User: The target is a CatB-related O-acetyltransferase from Acinetobacter: MKRQYIELKKNMSKYHIYFTRNGNSRFLDDDYINFLENVEIEPFCAFLVGNNIWSMGAFSYSWSLLPITTKVGRYCSIAEGVRVLGLRHPHEWLTTSATTYDRNFIIYQKYLEINKMDQNARRLPNNPELKVLDIGHDVWIGARALLKPTITIGNGAVIAANSVVTKDVPPYAIVGGNPAKIIKFRFDEDT

The starting design is a 94-residue minibinder: RRRDDDDDRRRRRRRRDADAVELLLRHLEIVVKNKDRYPKNEIRNFLNQIAFLSPSFKKKLQKEKTIKELLEWAKKNPDEILEEFQKAPRLRIQ

This is the structural model for those sequences.
Amino acid sequence: MKRQYIELKKNMSKYHIYFTRNGNSRFLDDDYINFLENVEIEPFCAFLVGNNIWSMGAFSYSWSLLPITTKVGRYCSIAEGVRVLGLRHPHEWLTTSATTYDRNFIIYQKYLEINKMDQNARRLPNNPELKVLDIGHDVWIGARALLKPTITIGNGAVIAANSVVTKDVPPYAIVGGNPAKIIKFRFDEDT
Amino acid sequence: RRRDDDDDRRRRRRRRDADAVELLLRHLEIVVKNKDRYPKNEIRNFLNQIAFLSPSFKKKLQKEKTIKELLEWAKKNPDEILEEFQKAPRLRIQ
Repeated sequence: MKRQYIELKKNMSKYHIYFTRNGNSRFLDDDYINFLENVEIEPFCAFLVGNNIWSMGAFSYSWSLLPITTKVGRYCSIAEGVRVLGLRHPHEWLTTSATTYDRNFIIYQKYLEINKMDQNARRLPNNPELKVLDIGHDVWIGARALLKPTITIGNGAVIAANSVVTKDVPPYAIVGGNPAKIIKFRFDEDT
Repeated sequence: RRRDDDDDRRRRRRRRDADAVELLLRHLEIVVKNKDRYPKNEIRNFLNQIAFLSPSFKKKLQKEKTIKELLEWAKKNPDEILEEFQKAPRLRIQ
């Protein structure tokens, strides 16, 4: 769902939810903000780019535009350019083209219309919506990391910049690379 | 069935807040075990962020002389901290 910033502005200020580093506005009153119904945001959070908000815990901030389905715990730092991977093309089908399942894309709509073909192009019966990306507490995500949409990032985890994270990340793990692997843990048994 | 969905959401939040209590306890233990490894302002900022979310923790932080004493209290009172984390203020947008 979406609402104009003027409708949210007072409550955002009351809870100390900010959209710029210094607390100044970056929205016009009639700009739209996107979110899930019943989104819950704790105080002292910041959404520093884009027009999406998501469930986020206290003292977390994001320099990245994430899907509105994202959940983030407390004390997280999400650097710039972090992205969630999109819908995978089924490579085992005859073609990797989205003609068979992306009925709302104008190139396919117009092609089907012009050729008088069935406008009810094949839909995946279980075509997955973007799954919840679940980020725990005290997580640091480095710049330009790419994240699979269905993963859990454990509490205290660190994602190195430019990493491609395709699997769940254990708590306190430091991961990096493409695909991301565990480099080490933040704290050893003797810490 | 709406109750079932609301109960599932409430259960997930309880789990997430329980994880936050576990994280608090672990980081307190790390500080106690490694007293001089971390800058004092870093420790103070961490403790104050918890105190914002837990009034009982805030009260104890003001009274205790050592982080070890604070840790021992937190270990004995995890459910009180958990309940306070669950009641922490939040904006819900419908």

Where does it sit?

Advisor: The binder's first helix runs along target Asp134, His137 and Tyr172. Its second helix covers target Pro43, Phe44, Phe59 and Tyr75, and its C-terminal strand pairs with target Asn38 to Ile41. All structures and binding outcomes here come from computation, not measurement.

User: What happens with Leu23→Lys + Ile50→Leu + Arg92→Leu?

Advisor: Predicted affinity is far lower. Originally, the binder's helical Leu23 and Ile50 rest on target His137 and Tyr75, while strand residue Arg92 hydrogen-bonds to target Asn38. The variant has no reliable placement, so the cause stays unclear.

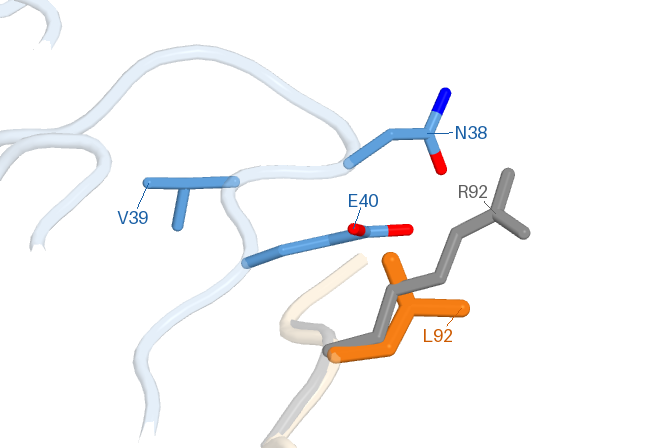
Arg92→Leu near target Asn38 and Glu40, with the old side chain gray, the new one orange and target residues blue. The close-ups each come from a single predicted structure, whose polar contacts are dashed; the description keeps to bonds found in a majority of the models.

User: And Arg26→His + Gln49→Met?

Advisor: This scores far below the running best, still the starting design. In the second helix, Met49 keeps glutamine's contacts with target Phe59 and Tyr75. In the first, His26 stays on target Tyr172 and adds Phe187, but neighbouring binder His27 loses Tyr172, hydrogen bond included. That rearrangement may contribute.

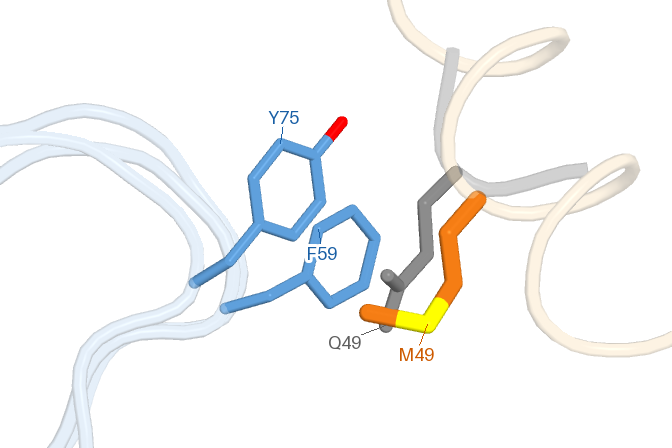
Gln49→Met beside target Phe59 and Tyr75.

User: What about Arg13→Ser + Asp19→Asn + Phe52→His?

Advisor: The modelled interaction gets weaker. In the first helix, Ser13 gives up the salt bridge to target Glu40, though Asn19 gains a backbone hydrogen bond to target Asn155. The more polar His52 keeps target Phe44 and Phe59 but loses Pro43. Either loss could matter.

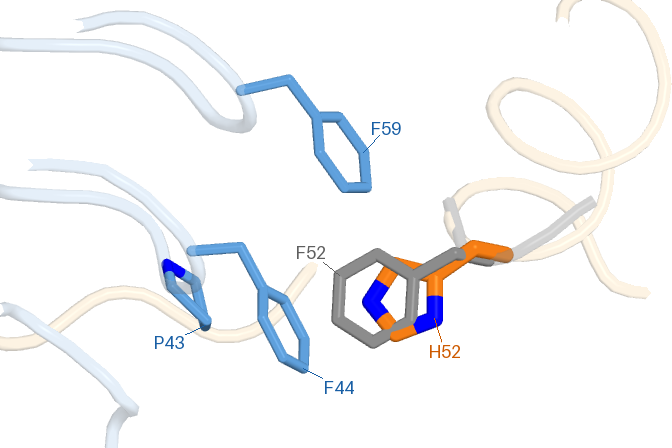
Phe52→His with target Pro43, Phe44 and Phe59.

User: How does Ala20→Met + Arg90→Lys + Leu91→Ile fare?

Advisor: It is predicted to bind worse. Met20 adds target Tyr75 to alanine's His137 contact. Just before the strand, Lys90 moves its salt bridge from target Glu42 to Glu40. Ile91 preserves the backbone pairing and packs against target Ile41, but leaves Met12 and Ile17, perhaps because its branched shape fits less well.

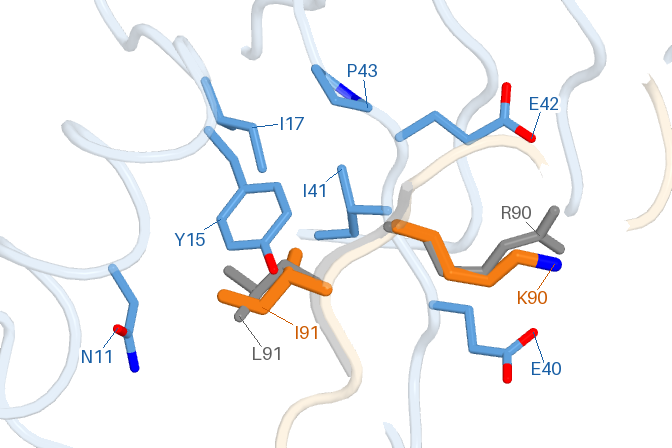
Leu91→Ile and Arg90→Lys among target Tyr15, Ile17, Glu40 and Glu42.

User: And Gln49→Leu + Leu91→Phe + Gln94→Arg?

Advisor: Predicted affinity is about the same, and the running best stays. Leu49 still lies on target Phe59 and Tyr75. Phe91 retains leucine's partners and adds packing on target Ile41, suggesting room for a ring. At the binder's tip, Arg94 loses hydrogen bonds to target Arg3 and Asn38, so gains and losses may cancel.

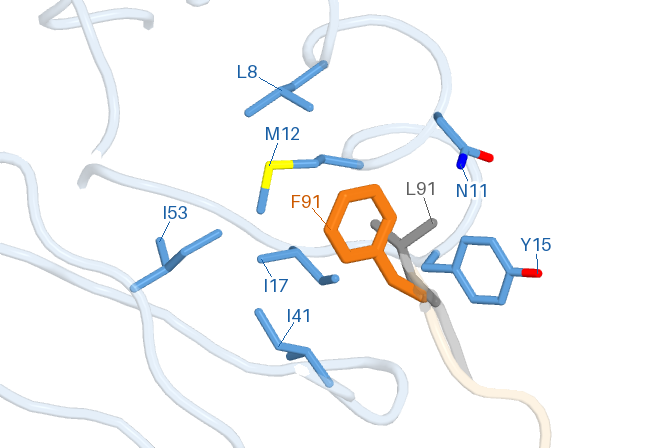
Leu91→Phe among target Met12, Tyr15, Ile17 and Ile41.

User: What does Ala20→Arg + Phe52→Leu do?

Advisor: It scores far below the running best, with no trustworthy bound structure. Binder Ala20 sits against target His137 and near Arg74, where a long, positive side chain could be crowded or repelled. Leu52 also removes a ring from the target's hydrophobic patch, and this trial cannot separate the effects.

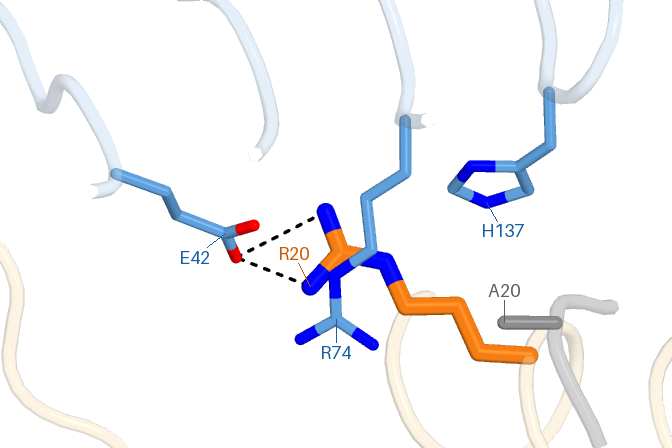
Ala20→Arg near target Glu42, Arg74 and His137.

User: And Arg37→Gln + Leu91→Lys?

Advisor: The modelled interaction gets much weaker, and its geometry is uncertain. Binder Arg37, in a loop, only grazes target Thr191 to begin with. Leu91 nestles among target Met12, Tyr15 and Ile17, so putting a charge into that hydrophobic pocket is the likelier problem.

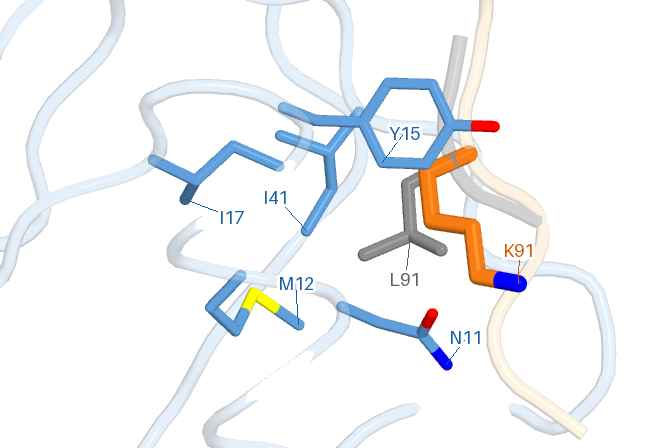
Leu91→Lys near target Met12, Tyr15 and Ile17.

User: What comes of Arg16→Ser + Asn34→Ser?

Advisor: Predicted affinity is essentially unchanged. In the first helix, Ser16 loses the salt bridge to target Asp134 and the hydrogen bond to Ile135, but its hydroxyl bonds to His137, possibly compensating. Binder loop position 34 skims target Thr191 either way.

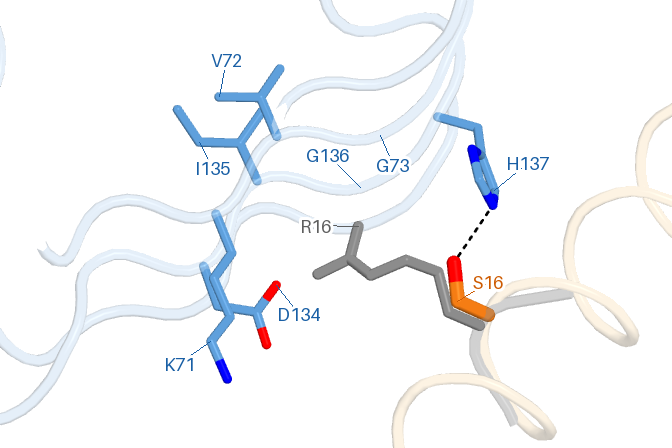
Arg16→Ser beside target Asp134, Ile135 and His137.

User: How about Arg12→Tyr + Asp19→Glu?

Advisor: Predicted affinity is higher, making this the running best. Both mutations lie in the first helix. Arg12 holds a positive charge near target Lys71, whereas neutral Tyr12 packs against Lys71 and Asp134 and hydrogen-bonds to the latter. Glu19, longer than aspartate, reaches target Asn155 for a hydrogen bond. Either or both could help.

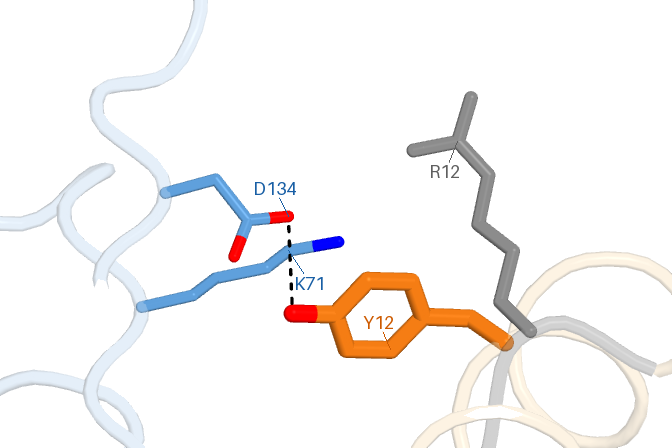
Arg12→Tyr against target Lys71 and Asp134.

User: From there, what about Glu19→His + Ile93→Val?

Advisor: It is predicted to bind much worse. His19 touches target Asn155 without the hydrogen bond. In the strand, the shorter Val93 keeps its backbone pairing but trades target Leu8 for Ile53, perhaps underfilling its pocket. Elsewhere, binder Tyr12 loses packing on target Asp134, and binder His27 leaves target Tyr172.

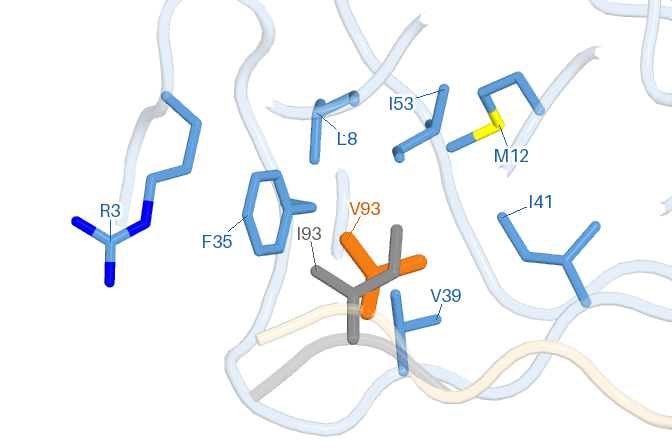
Ile93→Val among target Leu8, Phe35, Val39 and Ile53.

User: And Asn34→Asp + Phe52→Leu?

Advisor: This scores level with the running best. Binder Asp34 has no lasting target contact, while Leu52 lets go of target Pro43 but still covers Phe44 and Phe59. Leucine therefore looks tolerable, which points toward Arg20 as the trouble in their earlier pairing.

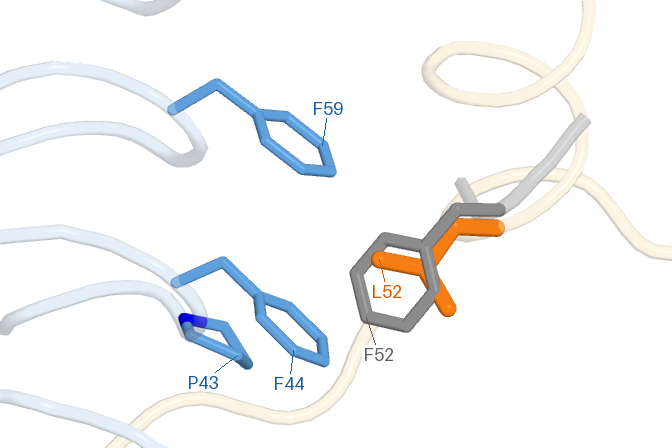
Phe52→Leu with target Pro43, Phe44 and Phe59.

User: What happens with Tyr12→Arg + Glu19→Asp + Gln49→Leu?

Advisor: Predicted affinity is lower. The reversions remove the hydrogen bonds to target Asp134 and Asn155 and restore the like charge beside Lys71. Leu49 keeps the same aromatic partners, so the reversions probably account for the drop.

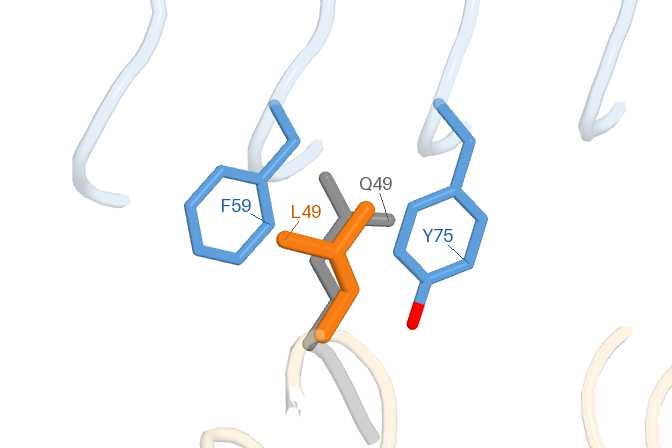
Gln49→Leu beside target Phe59 and Tyr75.

User: And Asp17→Trp + Ile93→Val?

Advisor: The modelled interaction gets weaker. In the first helix, Trp17 lies against target Glu42 and Arg74, removing a like charge near the former but sacrificing the salt bridge to the latter. Val93 again loses target Leu8. Valine is now suspect twice, though never tried alone.

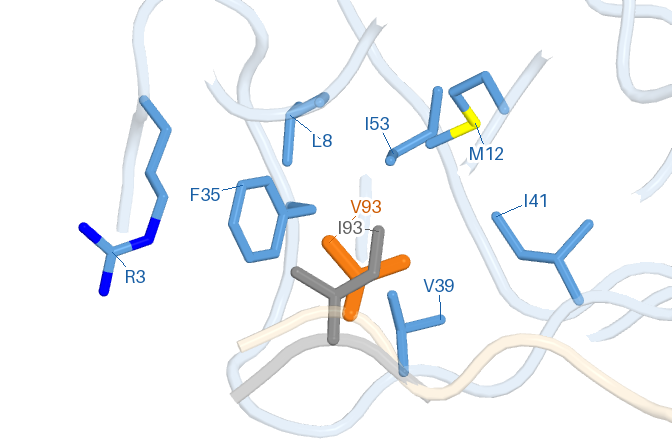
Ile93→Val near target Leu8, Phe35 and Val39.

User: How does Ala20→Asp + Arg26→Lys + Phe52→Tyr do?

Advisor: It is predicted to bind better and becomes the running best. Asp20 keeps target His137 and adds a salt bridge to Arg74 and a hydrogen bond to Tyr75. Lys26 stays on target Tyr172, and Tyr52 on Pro43, Phe44 and Phe59. Asp20 is the likeliest contributor, since its charge complements a spot where methionine and arginine accompany declines, but it is not isolated.

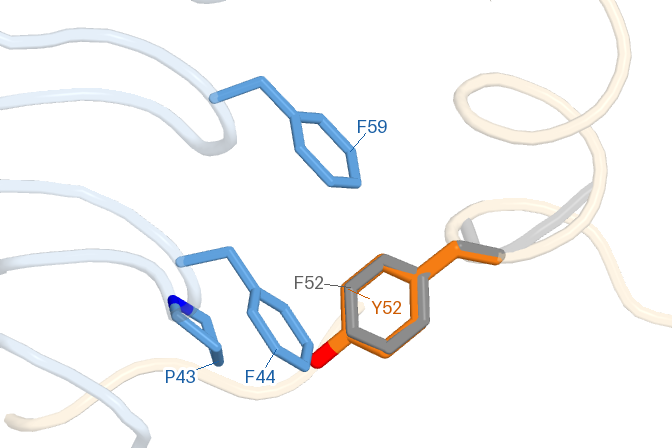
Phe52→Tyr over target Pro43, Phe44 and Phe59.

User: What about His27→Leu + Glu80→Lys?

Advisor: Predicted affinity holds about steady. Leu27 keeps target Phe187 but loses Tyr172, which binder Leu23 now touches. Position 80, in the binder's fifth helix, has no persistent target contact either way. The His27 hydrogen bond thus seems dispensable, and its loss alone is unlikely to explain the earlier drops.

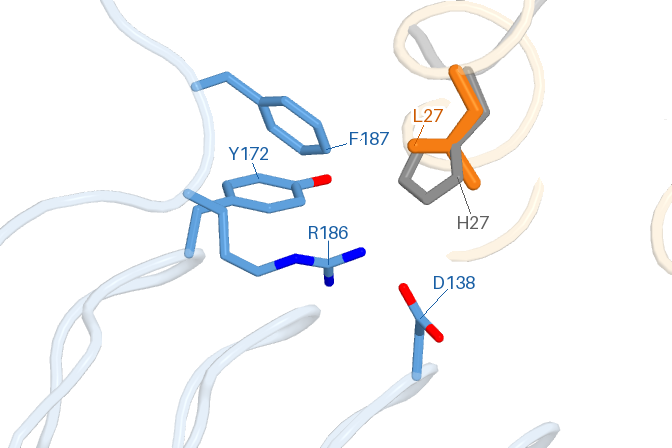
His27→Leu near target Tyr172 and Phe187.

User: And Gln49→Met + Arg92→Thr?

Advisor: It scores about the same as the running best, which is kept. Met49 still rests on target Phe59 and Tyr75. Thr92, a residue well suited to strands, packs against target Asn38 and Glu40 as arginine does. Methionine's apparent harmlessness shifts suspicion to His26 in their earlier pairing, although the background differs.

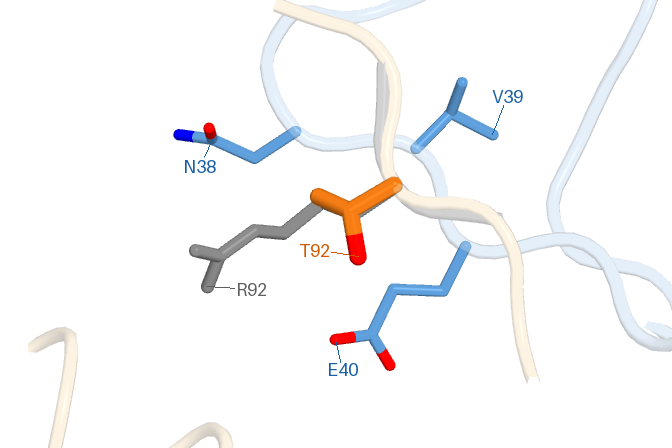
Arg92→Thr alongside target Asn38, Val39 and Glu40.

User: Which design is best overall?

Advisor: The one carrying Arg12→Tyr + Asp19→Glu + Ala20→Asp + Arg26→Lys + Phe52→Tyr. Its predicted affinity is far higher than the starting design's, and its interface is modelled with confidence.

Its sequence is: RRRDDDDDRRRYRRRRDAEDVELLLKHLEIVVKNKDRYPKNEIRNFLNQIAYLSPSFKKKLQKEKTIKELLEWAKKNPDEILEEFQKAPRLRIQ

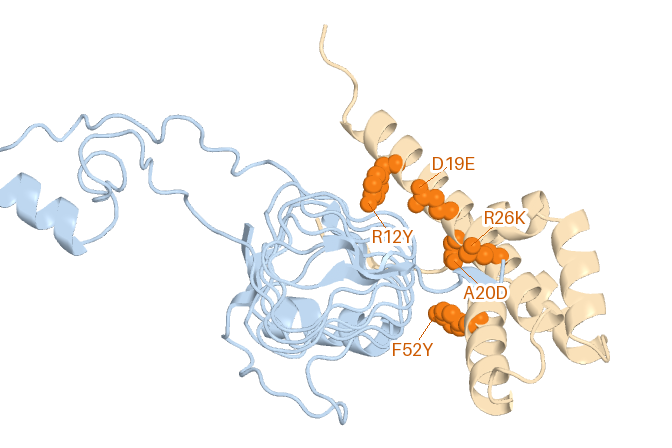
The final complex, with the target pale blue, the binder pale orange and side chains that differ from the start as orange spheres.

User: What does this target want from a binder?

Advisor: The predictions favor a first helix that complements the target's polar surface: tyrosine at binder position 12 against target Lys71 and Asp134, glutamate at 19 reaching Asn155, and aspartates at 17 and 20 pairing with Arg74. Binder Arg13, opposite target Glu40, looks worth keeping.

They also favor hydrophobic anchors: tyrosine, phenylalanine or leucine at binder position 52 over target Phe44 and Phe59, and a paired strand with leucine or phenylalanine at 91 and isoleucine at 93. Binder positions 16, 27, 34 and 49 appear more forgiving.

The choices to avoid are positive charge at binder positions 12, 20 and 91, valine at 93, and probably histidine at 19, 26 or 52. Because every trial combines mutations, each of these preferences remains an inference.